Antibody recognition of an XRE-family helix-turn-helix domain

An arginine at the start of a helix is the most distinctive residue of this site, where polar side chains lie among alanines, leucines and glycines. The target is the XRE-family helix-turn-helix domain of a DNA-binding transcriptional regulator from Thermomonosporaceae, and the binder is an antibody Fv. Structures and binding effects alike are a computer model's plausible estimates, not measurements.

Target sequence: MAGNDSRSRPPRDFVIDGAWPHATLTDHHGAHVAQRLARRLAQAMAEQGLSANRLAHDSGVNRQTIANVLAGAVWPDLLTIAKLERALACHLWPAHQHTR

Starting binder: VH: EVQLVESGAEVKKPGASVKVSCKASGYDFTIDDIHWVRQAPGQRLEWMGWIDPVIGITKYSQKFQDRVTITRDTSASTAYMELSSLRSEDTAIYYCARERVLGFDYLTGTWKPAIDYWGQGTLVTVSS VL: QSALTQPASVSGSPGQSITISCTGTSSDVGNLEDVSWFQQHPGKAPKLMLYDVSKRPSGVSSRFSGSKSGNTASLTISGLQAEDEADYYCSSTANRYAYVFGGGTKLTVL

Predicted structure:
Amino acid sequence: MAGNDSRSRPPRDFVIDGAWPHATLTDHHGAHVAQRLARRLAQAMAEQGLSANRLAHDSGVNRQTIANVLAGAVWPDLLTIAKLERALACHLWPAHQHTR
Amino acid sequence: EVQLVESGAEVKKPGASVKVSCKASGYDFTIDDIHWVRQAPGQRLEWMGWIDPVIGITKYSQKFQDRVTITRDTSASTAYMELSSLRSEDTAIYYCARERVLGFDYLTGTWKPAIDYWGQGTLVTVSS
Amino acid sequence: QSALTQPASVSGSPGQSITISCTGTSSDVGNLEDVSWFQQHPGKAPKLMLYDVSKRPSGVSSRFSGSKSGNTASLTISGLQAEDEADYYCSSTANRYAYVFGGGTKLTVL
């Protein structure tokens, strides 16, 4: 289950133009983070040749949760992100950027 | 009720291509992988490849990778397998099959996918 | 040679128990942890009987059981019935998330 942000308004509801996960979003930081995470997850899966079924096996994250994170249907919680990052051996959370 | 309905039987000449469809219903097509497996008359099952319908990733058997293409149309809940440069040895029944996560093993902490449902099969006959 | 080896045939009498083996013959199938077993009657699509070595999907009789020791998985059918006469295939994932079937075993019930 997603953490405190598992309300009825999932990340994809913040799209104002285009299509998830490459959409223009409202000014909502969490939704921007969720979209970047979904893109990084899809890219890591494609680069490693992993289906969501195989990633579920390797990570212990439920297959439906993986599909929902990719689709922007849920707010992923920290445990979900940690399990996926460990299984993929890569970072999914966008790097913090200091001001420029 | 889960169904995987394949397209009808085909007769092809050597050198042609065939494209078999597999229409899914009764479940969310986007959450399970689709495998393609063939069986020549009197022969063993032979895995050809799979596709993840969400992001379109495929894996092909080394034997078929130069001739097989697996695709999907998520809006139609349909997977496709195309085999090119057909030979008489490609005469077989071609099955699509769903691989689903069926359970969680608390001893290992892992989710367990398996092929749990098969289409009815499509006979492809390759003859002169 | 297949990466999963099965005997070509086995036979038994009604009421007996029989065991069908599935042995990994290459490093490509070092993941025998996820062995599945399929039953196929003539002219029919295969049916999943066991997955993850020993787990039964809903609707499969408890007469079907599975185990693994080393590189060999086993399907055991107890209380053998005429309807069990079929071809049986094991399967496993292989390296780089490929998939493989064994050569199949014809079970004859005498």
């Amino acid at each position: 289950m997603a953490g405190n942000d598992s309300r009825s308004r999932p990340p994809r509801d913040f799209v104002i133009d285009g299509a998830w996960p490459h959409a223009t979003l409202t000014d909502h930081h969490g939704a921007h983070v969720a979209q970047r995470l979904a893109r990084r997850l899809a890219q890591a899966m494609a680069e490693q040749g992993l289906s969501a079924n195989r990633l579920a096996h390797d990570s212990g994250v439920n297959r439906q949760t993986i599909a929902n994170v990719l689709a922007g249907a849920v707010w992923p919680d920290l445990l979900t992100i940690a399990k996926l990052e460990r299984a993929l051996a890569c970072h999914l959370w966008p790097a913090h950027q200091h001001t420029r | 009720e889960v169904q995987l309905v394949e397209s009808g039987a085909e007769v092809k000449k050597p050198g042609a291509s065939v494209k078999v469809s597999c229409k899914a219903s009764g479940y969310d097509f986007t959450i399970d992988d689709i495998h393609w497996v063939r069986q020549a008359p009197g022969q063993r099952l032979e895995w050809m490849g799979w596709i993840d319908p969400v992001i379109g990733i495929t894996k092909y058997s080394q034997k078929f990778q130069d001739r097989v293409t697996i695709t999907r149309d998520t809006s139609a809940s349909t997977a496709y397998m195309e085999l090119s440069s057909l030979r008489s040895e490609d005469t077989a029944i071609y099955y699509c099959a769903r691989e689903r996560v069926l359970g969680f093993d608390y001893l290992t902490g892992t989710w367990k996918p398996a092929i749990d449902y098969w289409g009815q099969g499509t006979l492809v006959t390759v003859s002169s | 040679q297949s990466a999963l080896t099965q005997p070509a045939s086995v036979s038994g009498s009604p009421g007996q128990s029989i065991t069908i083996s599935c042995t990994g013959t290459s490093s490509d199938v070092g993941n025998l942890e996820d062995v599945s077993w399929f039953q196929q009657h003539p002219g029919k699509a295969p049916k999943l009987m066991l997955y993850d070595v020993s787990k039964r999907p809903s609707g499969v009789s408890s007469r079907f059981s599975g185990s693994k020791s080393g590189n060999t998985a086993s399907l055991t059918i107890s209380g053998l019935q005429a309807e069990d006469e079929a071809d049986y295939y094991c399967s496993s994932t292989a390296n780089r998330y490929a998939y493989v079937f064994g050569g199949g075993t014809k079970l004859t019930v005498l």

Numbering is sequential along each chain. Binder residues are marked VH or VL, and unmarked residues belong to the target. Initially, VH loops touch the stretch from Met45 to that arginine, Arg63, while VL meets Leu50, Arg54 and Asp58. Each step mutates the reference, the best design so far, and is compared with it.

Step 1. VH Thr110Ser, in CDR-H3, is predicted to stabilize the complex. Threonine only grazes His57, whereas serine rests against it and hydrogen-bonds to its backbone. Losing the methyl group may let the hydroxyl approach more closely. VL Asp34 also gains a salt bridge to Arg54, and this design becomes the reference.

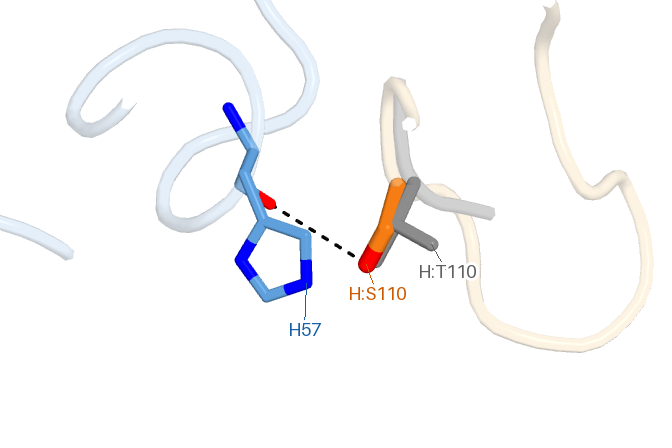
VH Thr110Ser beside His57, with the old side chain gray, the new one orange and the target blue. Dashes in these pictures mark polar contacts in a single prediction; the discussion ignores those that don't recur across predictions.

Step 2. With VH Val101Leu, in CDR-H3, the predicted effect is strongly negative. Valine lies against Arg63, but the leucine variant yields no reliable model of the complex. The longer side chain may not fit these particular surroundings. The reference stands.

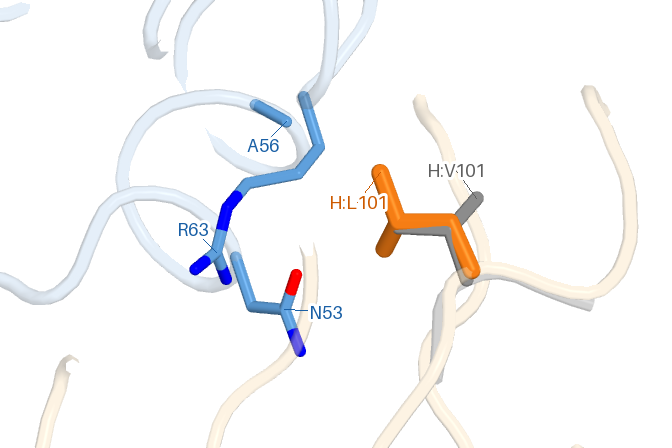
VH Val101Leu with Asn53, Ala56 and Arg63.

Step 3. VL Tyr97Ile, in CDR-L3, is predicted to be very damaging and is dropped. Tyrosine covers Leu50 and Arg54 and hydrogen-bonds to Asp58. The mutant cannot be placed with confidence, perhaps because isoleucine offers neither a broad ring nor a hydroxyl.

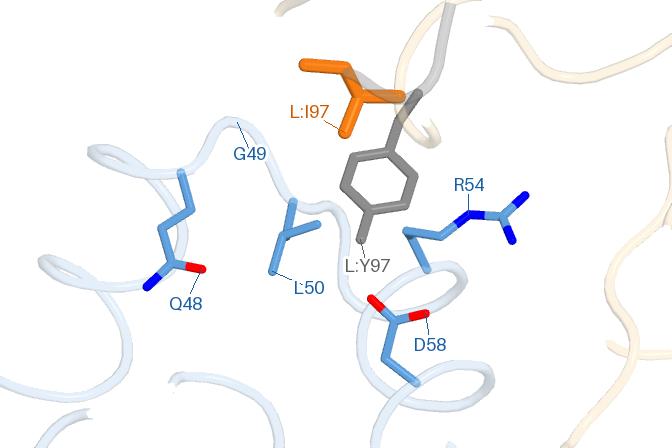
VL Tyr97Ile with Gln48, Gly49, Leu50, Arg54 and Asp58.

Step 4. VH Ile31Gly, VH Phe104Tyr and VL Thr93Val together are predicted to be advantageous. In CDR-H1, VH Gly31 retains the hydrogen bond to Arg63, which uses the binder's backbone. VH Tyr104, like phenylalanine, only brushes Gly60, while the nonpolar VL Val93 settles against Arg54. Packing shifts elsewhere too, so no single mutation can take the credit. All three are carried forward.

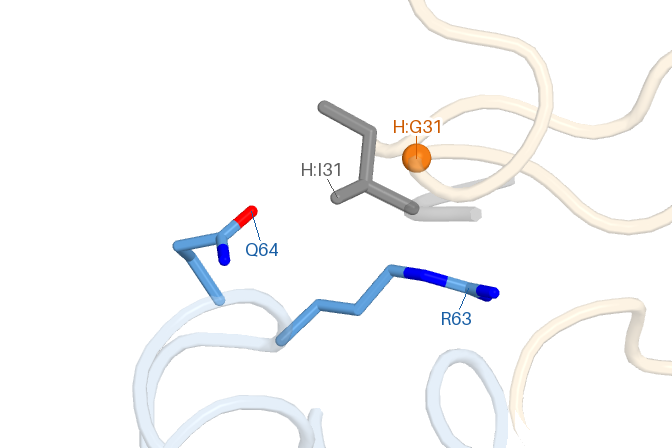
VH Ile31Gly near Arg63 and Gln64.

Step 5. Carrying VH Thr30Arg, VH Lys59Asn and VL Arg96Glu, the Fv is predicted to bind more weakly. VH Arg30 keeps the backbone bond to Arg63, but VH Asn59 loses touch with Gly49. VL Arg96 engages Gln48, Leu50 and Arg54 and forms a salt bridge with Asp58; glutamate, whose charge should repel Asp58, does none of this. VL Tyr97 takes over some contacts, but the reference stays.

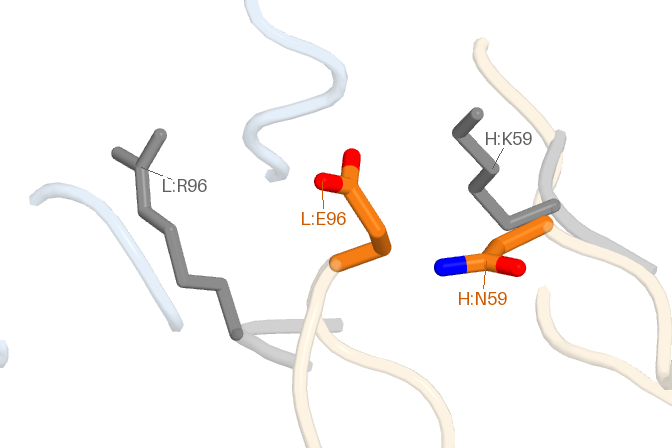
VL Arg96Glu and VH Lys59Asn, with the old binder laid onto the new pose and no target residue close enough to draw.

Step 6. VH Trp50Glu, VH Val54Phe and VH Tyr104Ile are predicted to destabilize the complex severely, and are discarded. No dependable pose emerges. In CDR-H2, the tryptophan spans Gly49, Leu50 and Ser51 and the valine meets Ala67, while the CDR-H3 tyrosine hardly reaches Gly60. Exchanging a broad aromatic surface for a charge is a plausible cause, though untested alone.

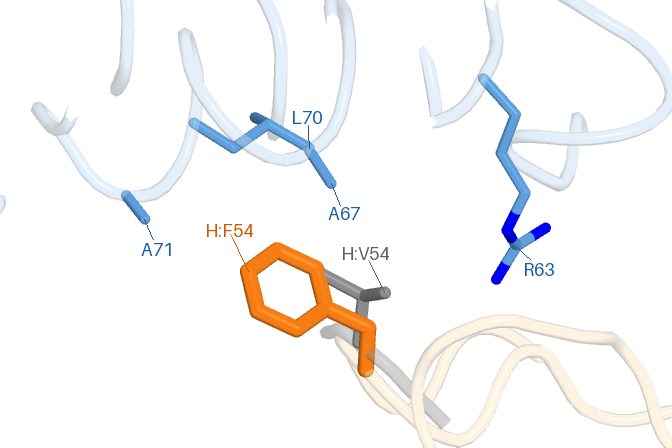
VH Val54Phe with Arg63, Ala67, Leu70 and Ala71.

Step 7. For VH Ile57Ala, VL Arg96Ile and VL Tyr97Ile, the predicted effect is negative. Alanine gives up the packing against Met45 and Ala46, and VL Ile96 cannot pair with Asp58. VL Ile97 does lie against Gly49, so the outcome of step 3 may depend on context. The reference is unchanged.

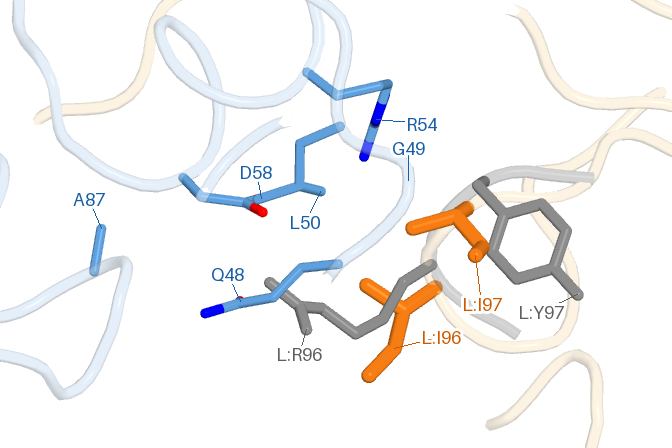
VL Arg96Ile and VL Tyr97Ile with Gln48, Gly49, Leu50, Arg54, Asp58 and Ala87.

Step 8. VH Val54Leu, VH Ile57Val and VL Gly30Arg give an Fv that is predicted to bind more tightly. VH Leu54 still meets Ala67, and VH Val57 keeps Ala46 while exchanging Met45 for Gly49. VL Arg30, in CDR-L1, makes no lasting contact. Aliphatic side chains suit this nonpolar patch, but the contacts do not clearly explain the gain. This is the new reference.

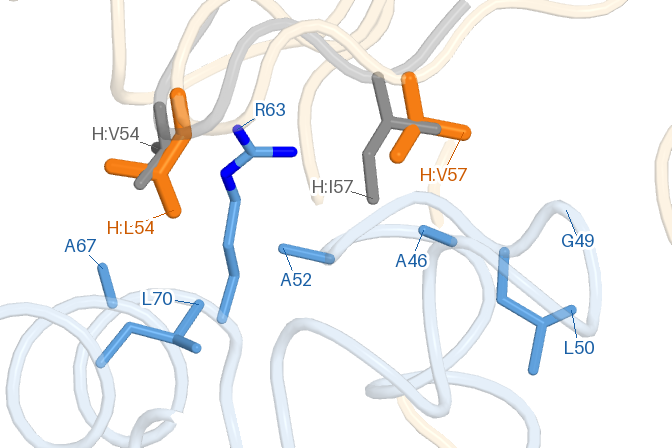
VH Ile57Val and VH Val54Leu with Ala46, Gly49, Leu50, Ala52, Arg63, Ala67 and Leu70.

Step 9. VH Ser110Asp, VH Pro113Ser and VL Asp34Arg are predicted to be highly damaging. VH Asp110 loses the bond to the His57 backbone, and VH Ser113 abandons proline's packing on Asn53 and His57. VL Asp34 pairs with Arg54 and hydrogen-bonds to His57, whereas arginine sets a like charge beside Arg54, presumably repelling it. None is kept.

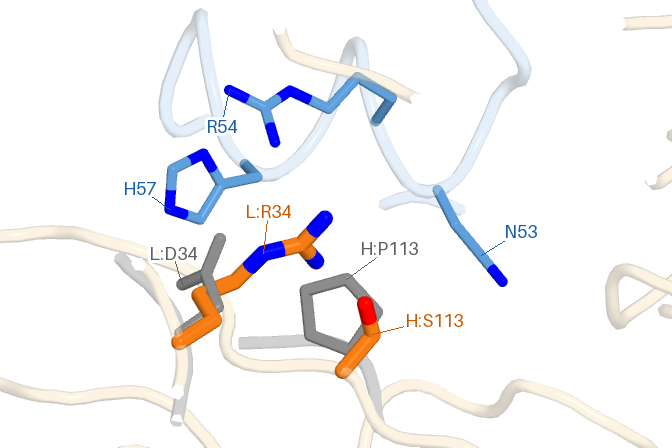
VL Asp34Arg and VH Pro113Ser with Asn53, Arg54 and His57.

Step 10. The combination of VH Val57Pro, VH Tyr104Leu and VH Gly109Ser is predicted to bind far more weakly and is set aside. Proline loses Ala46 and Gly49, and may distort CDR-H2. The other two positions hardly touch Gly60 to begin with, so any effect there may come through loop shape.

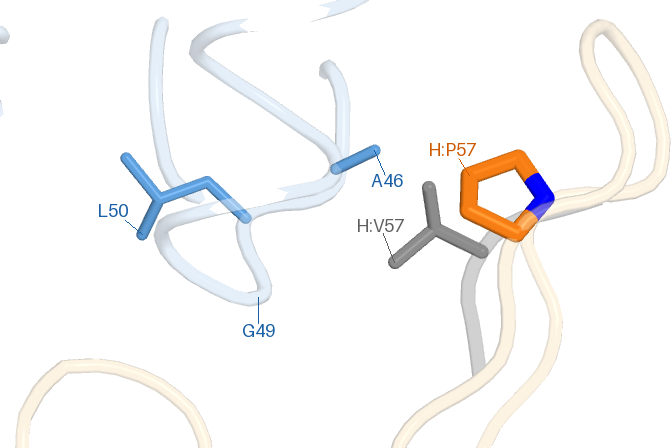
VH Val57Pro with Ala46, Gly49 and Leu50.

Step 11. VH Ser110Trp is predicted to destabilize the complex greatly. The indole lies against His57, but the hydrogen bond to that residue's backbone disappears. Considered with threonine and aspartate, this suggests that the position favors a small, neutral donor. Serine stays.

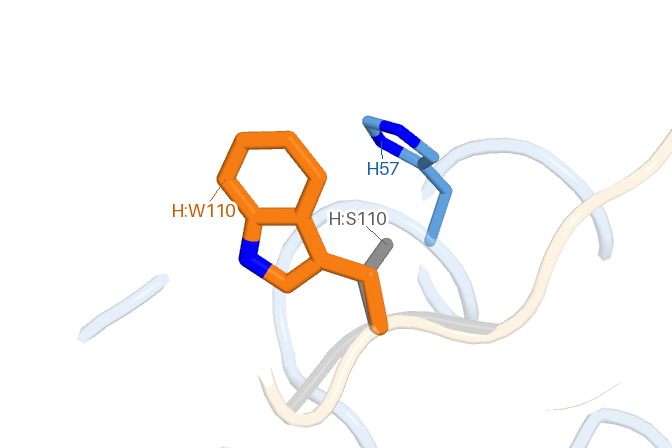
VH Ser110Trp beside His57.

Step 12. With VH Leu54Met, VH Trp111Ser and VL Asp34Tyr, the predicted effect is sharply negative. Methionine extends its contacts to Arg63 and Gln64. However, VH Ser111 replaces tryptophan's hold on Ala56, Gly60, Val61 and Asn62 with a backbone bond to Asp58, and VL Tyr34 leaves Arg54 and His57. These losses probably outweigh the gains, and the reference stands.

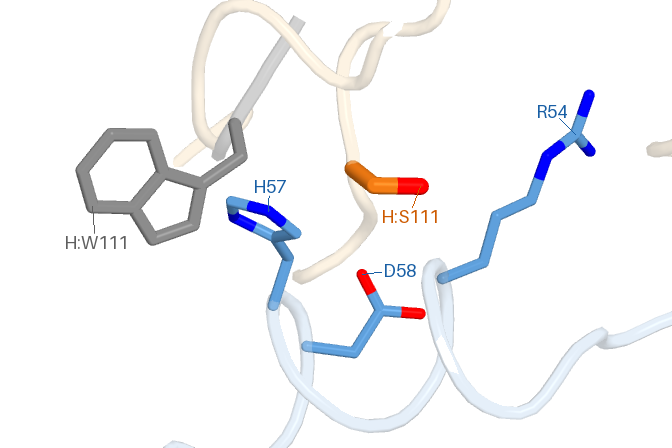
VH Trp111Ser with Arg54, His57 and Asp58, the old binder laid onto the new pose.

Step 13. VH Gly56Ala is predicted to be tolerated, with essentially no change. Neither residue makes a persistent contact from this CDR-H2 position, so the added methyl has little to engage. The reference keeps glycine.

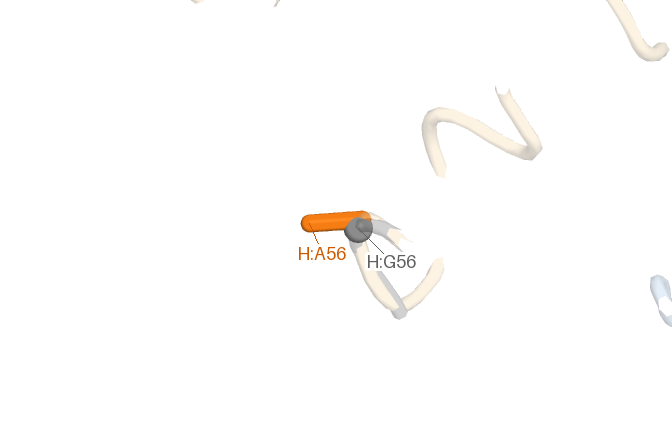
VH Gly56Ala, with no target residue close enough to draw.

Step 14. VH Leu54Ser is predicted to destabilize the complex. Leucine rests on Ala67, while serine merely skims Arg63. A short polar side chain probably leaves this nonpolar helix surface uncovered, and leucine is retained.

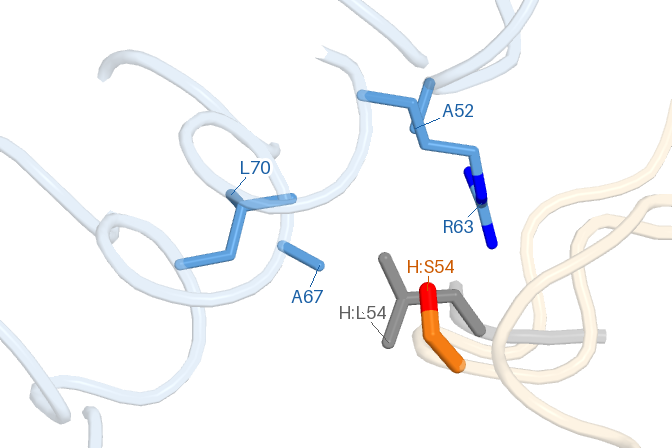
VH Leu54Ser with Ala52, Arg63, Ala67 and Leu70.

Step 15. For VH Asp32Gly, VH Val101Leu and VL Asn95Glu, the predicted effect is positive. VH Leu101 packs against Asn53, Ala56 and Arg63, where valine makes only glancing contact. VH Gly32 is marginal to the interface and VL Glu95 lies outside it, while VL Tyr97 regains Leu50, Arg54 and Asp58. The contrast with step 2 may reflect room created by glycines at VH 31 and 32, though no variant isolates this. The design becomes the reference.

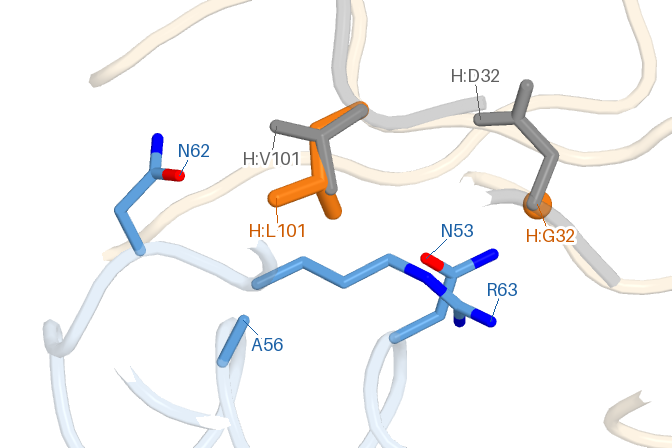
VH Val101Leu and VH Asp32Gly with Asn53, Ala56, Asn62 and Arg63.

Step 16. VH Glu99Leu, in CDR-H3, is predicted to be damaging and is not adopted. Glutamate hydrogen-bonds to Asn53 through both backbone and side chain, whereas leucine scarcely reaches it. Arg63 also loses its salt bridges to VH Asp33 and VH Asp52, suggesting that these polar contacts support one another.

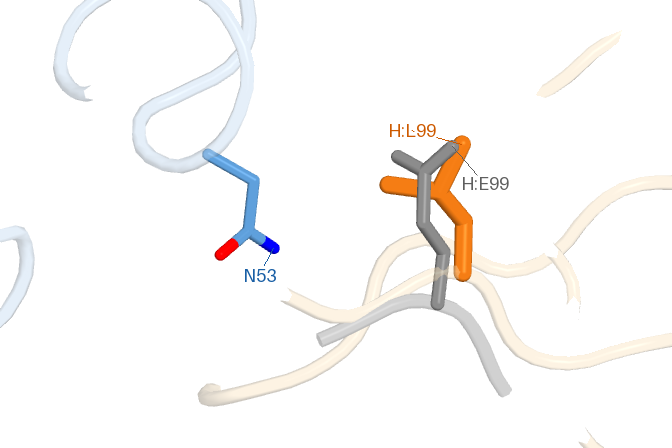
VH Glu99Leu beside Asn53.

Step 17. With VH Gly31Ser, VH Gly32Asp and VH Trp111Phe, the Fv is predicted to bind more weakly. VH Ser31 keeps the backbone bond to Arg63, and VH Asp32 stays peripheral. Phenylalanine covers the same residues as tryptophan but, lacking the indole NH, loses the bond to the Gly60 backbone. That loss or crowding in CDR-H1 could be responsible. The reference holds.

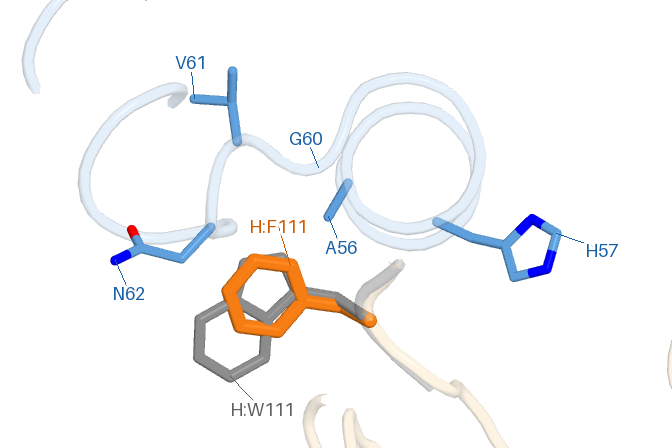
VH Trp111Phe with Ala56, His57, Gly60, Val61 and Asn62.

Step 18. VH Gly31Ser, VH Tyr106Thr and VH Pro113Leu are predicted to destabilize the complex, and are not kept. VH Leu113 adds packing on Arg54, and neither residue at VH 106 engages the target. The backbone bond at VH 31 switches from Arg63 to Asn53, and Arg63 loses its aspartate partners, which plausibly costs more than the packing gains.

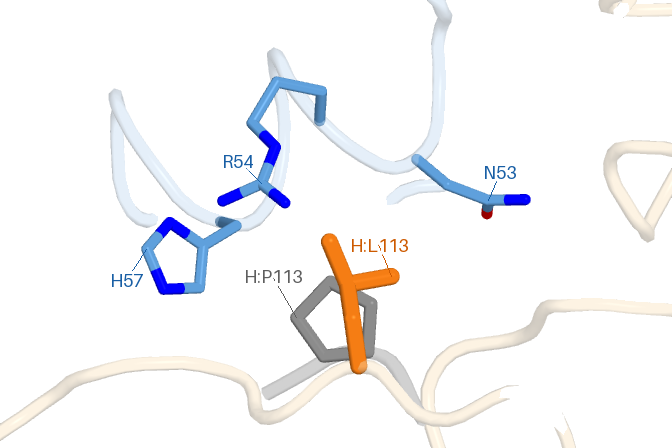
VH Pro113Leu with Asn53, Arg54 and His57.

The best design overall comes from step 15 and includes the mutations of steps 1, 4 and 8. Its interface is modelled with confidence, and it is predicted to bind far more tightly than the starting Fv.

Final binder: VH: EVQLVESGAEVKKPGASVKVSCKASGYDFTGGDIHWVRQAPGQRLEWMGWIDPLIGVTKYSQKFQDRVTITRDTSASTAYMELSSLRSEDTAIYYCARERLLGYDYLTGSWKPAIDYWGQGTLVTVSS VL: QSALTQPASVSGSPGQSITISCTGTSSDVRNLEDVSWFQQHPGKAPKLMLYDVSKRPSGVSSRFSGSKSGNTASLTISGLQAEDEADYYCSSVAERYAYVFGGGTKLTVL

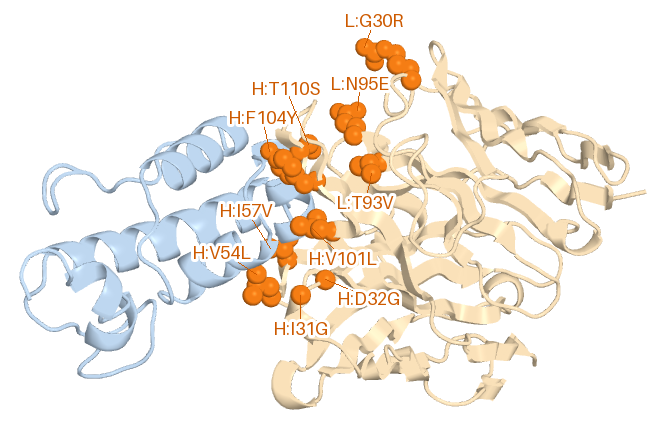
The final complex, with the target pale blue, the binder pale orange and side chains that differ from the start as orange spheres.

The predictions favor acidic partners for the target's arginines: VH Asp33 and VH Asp52 for Arg63, and VL Asp34 for Arg54. The backbone at VH 30 and 31 also holds Arg63, and VH Glu99 secures Asn53. His57 suits a small hydroxyl at VH 110, with VH Pro113 alongside.

Aromatic rings are favored at VH Trp50 against Ser51, at VH Trp111 over the Gly60 loop, and at VL Tyr97 between Leu50, Arg54 and Asp58. The latter two also supply hydrogen bonds. Medium-sized aliphatic side chains at VH 54, 55 and 57 cover Ala67, Met45 and Ala46. Leucine at VH 101 is favored only in context, possibly requiring a less bulky CDR-H1.

The predictions argue against bulk at VH 110, a short polar residue at VH 54, a nonpolar one at VH 99, and loss of those aromatic rings. They also caution against like charges facing Arg54 or Asp58, although that evidence comes only from combined mutations.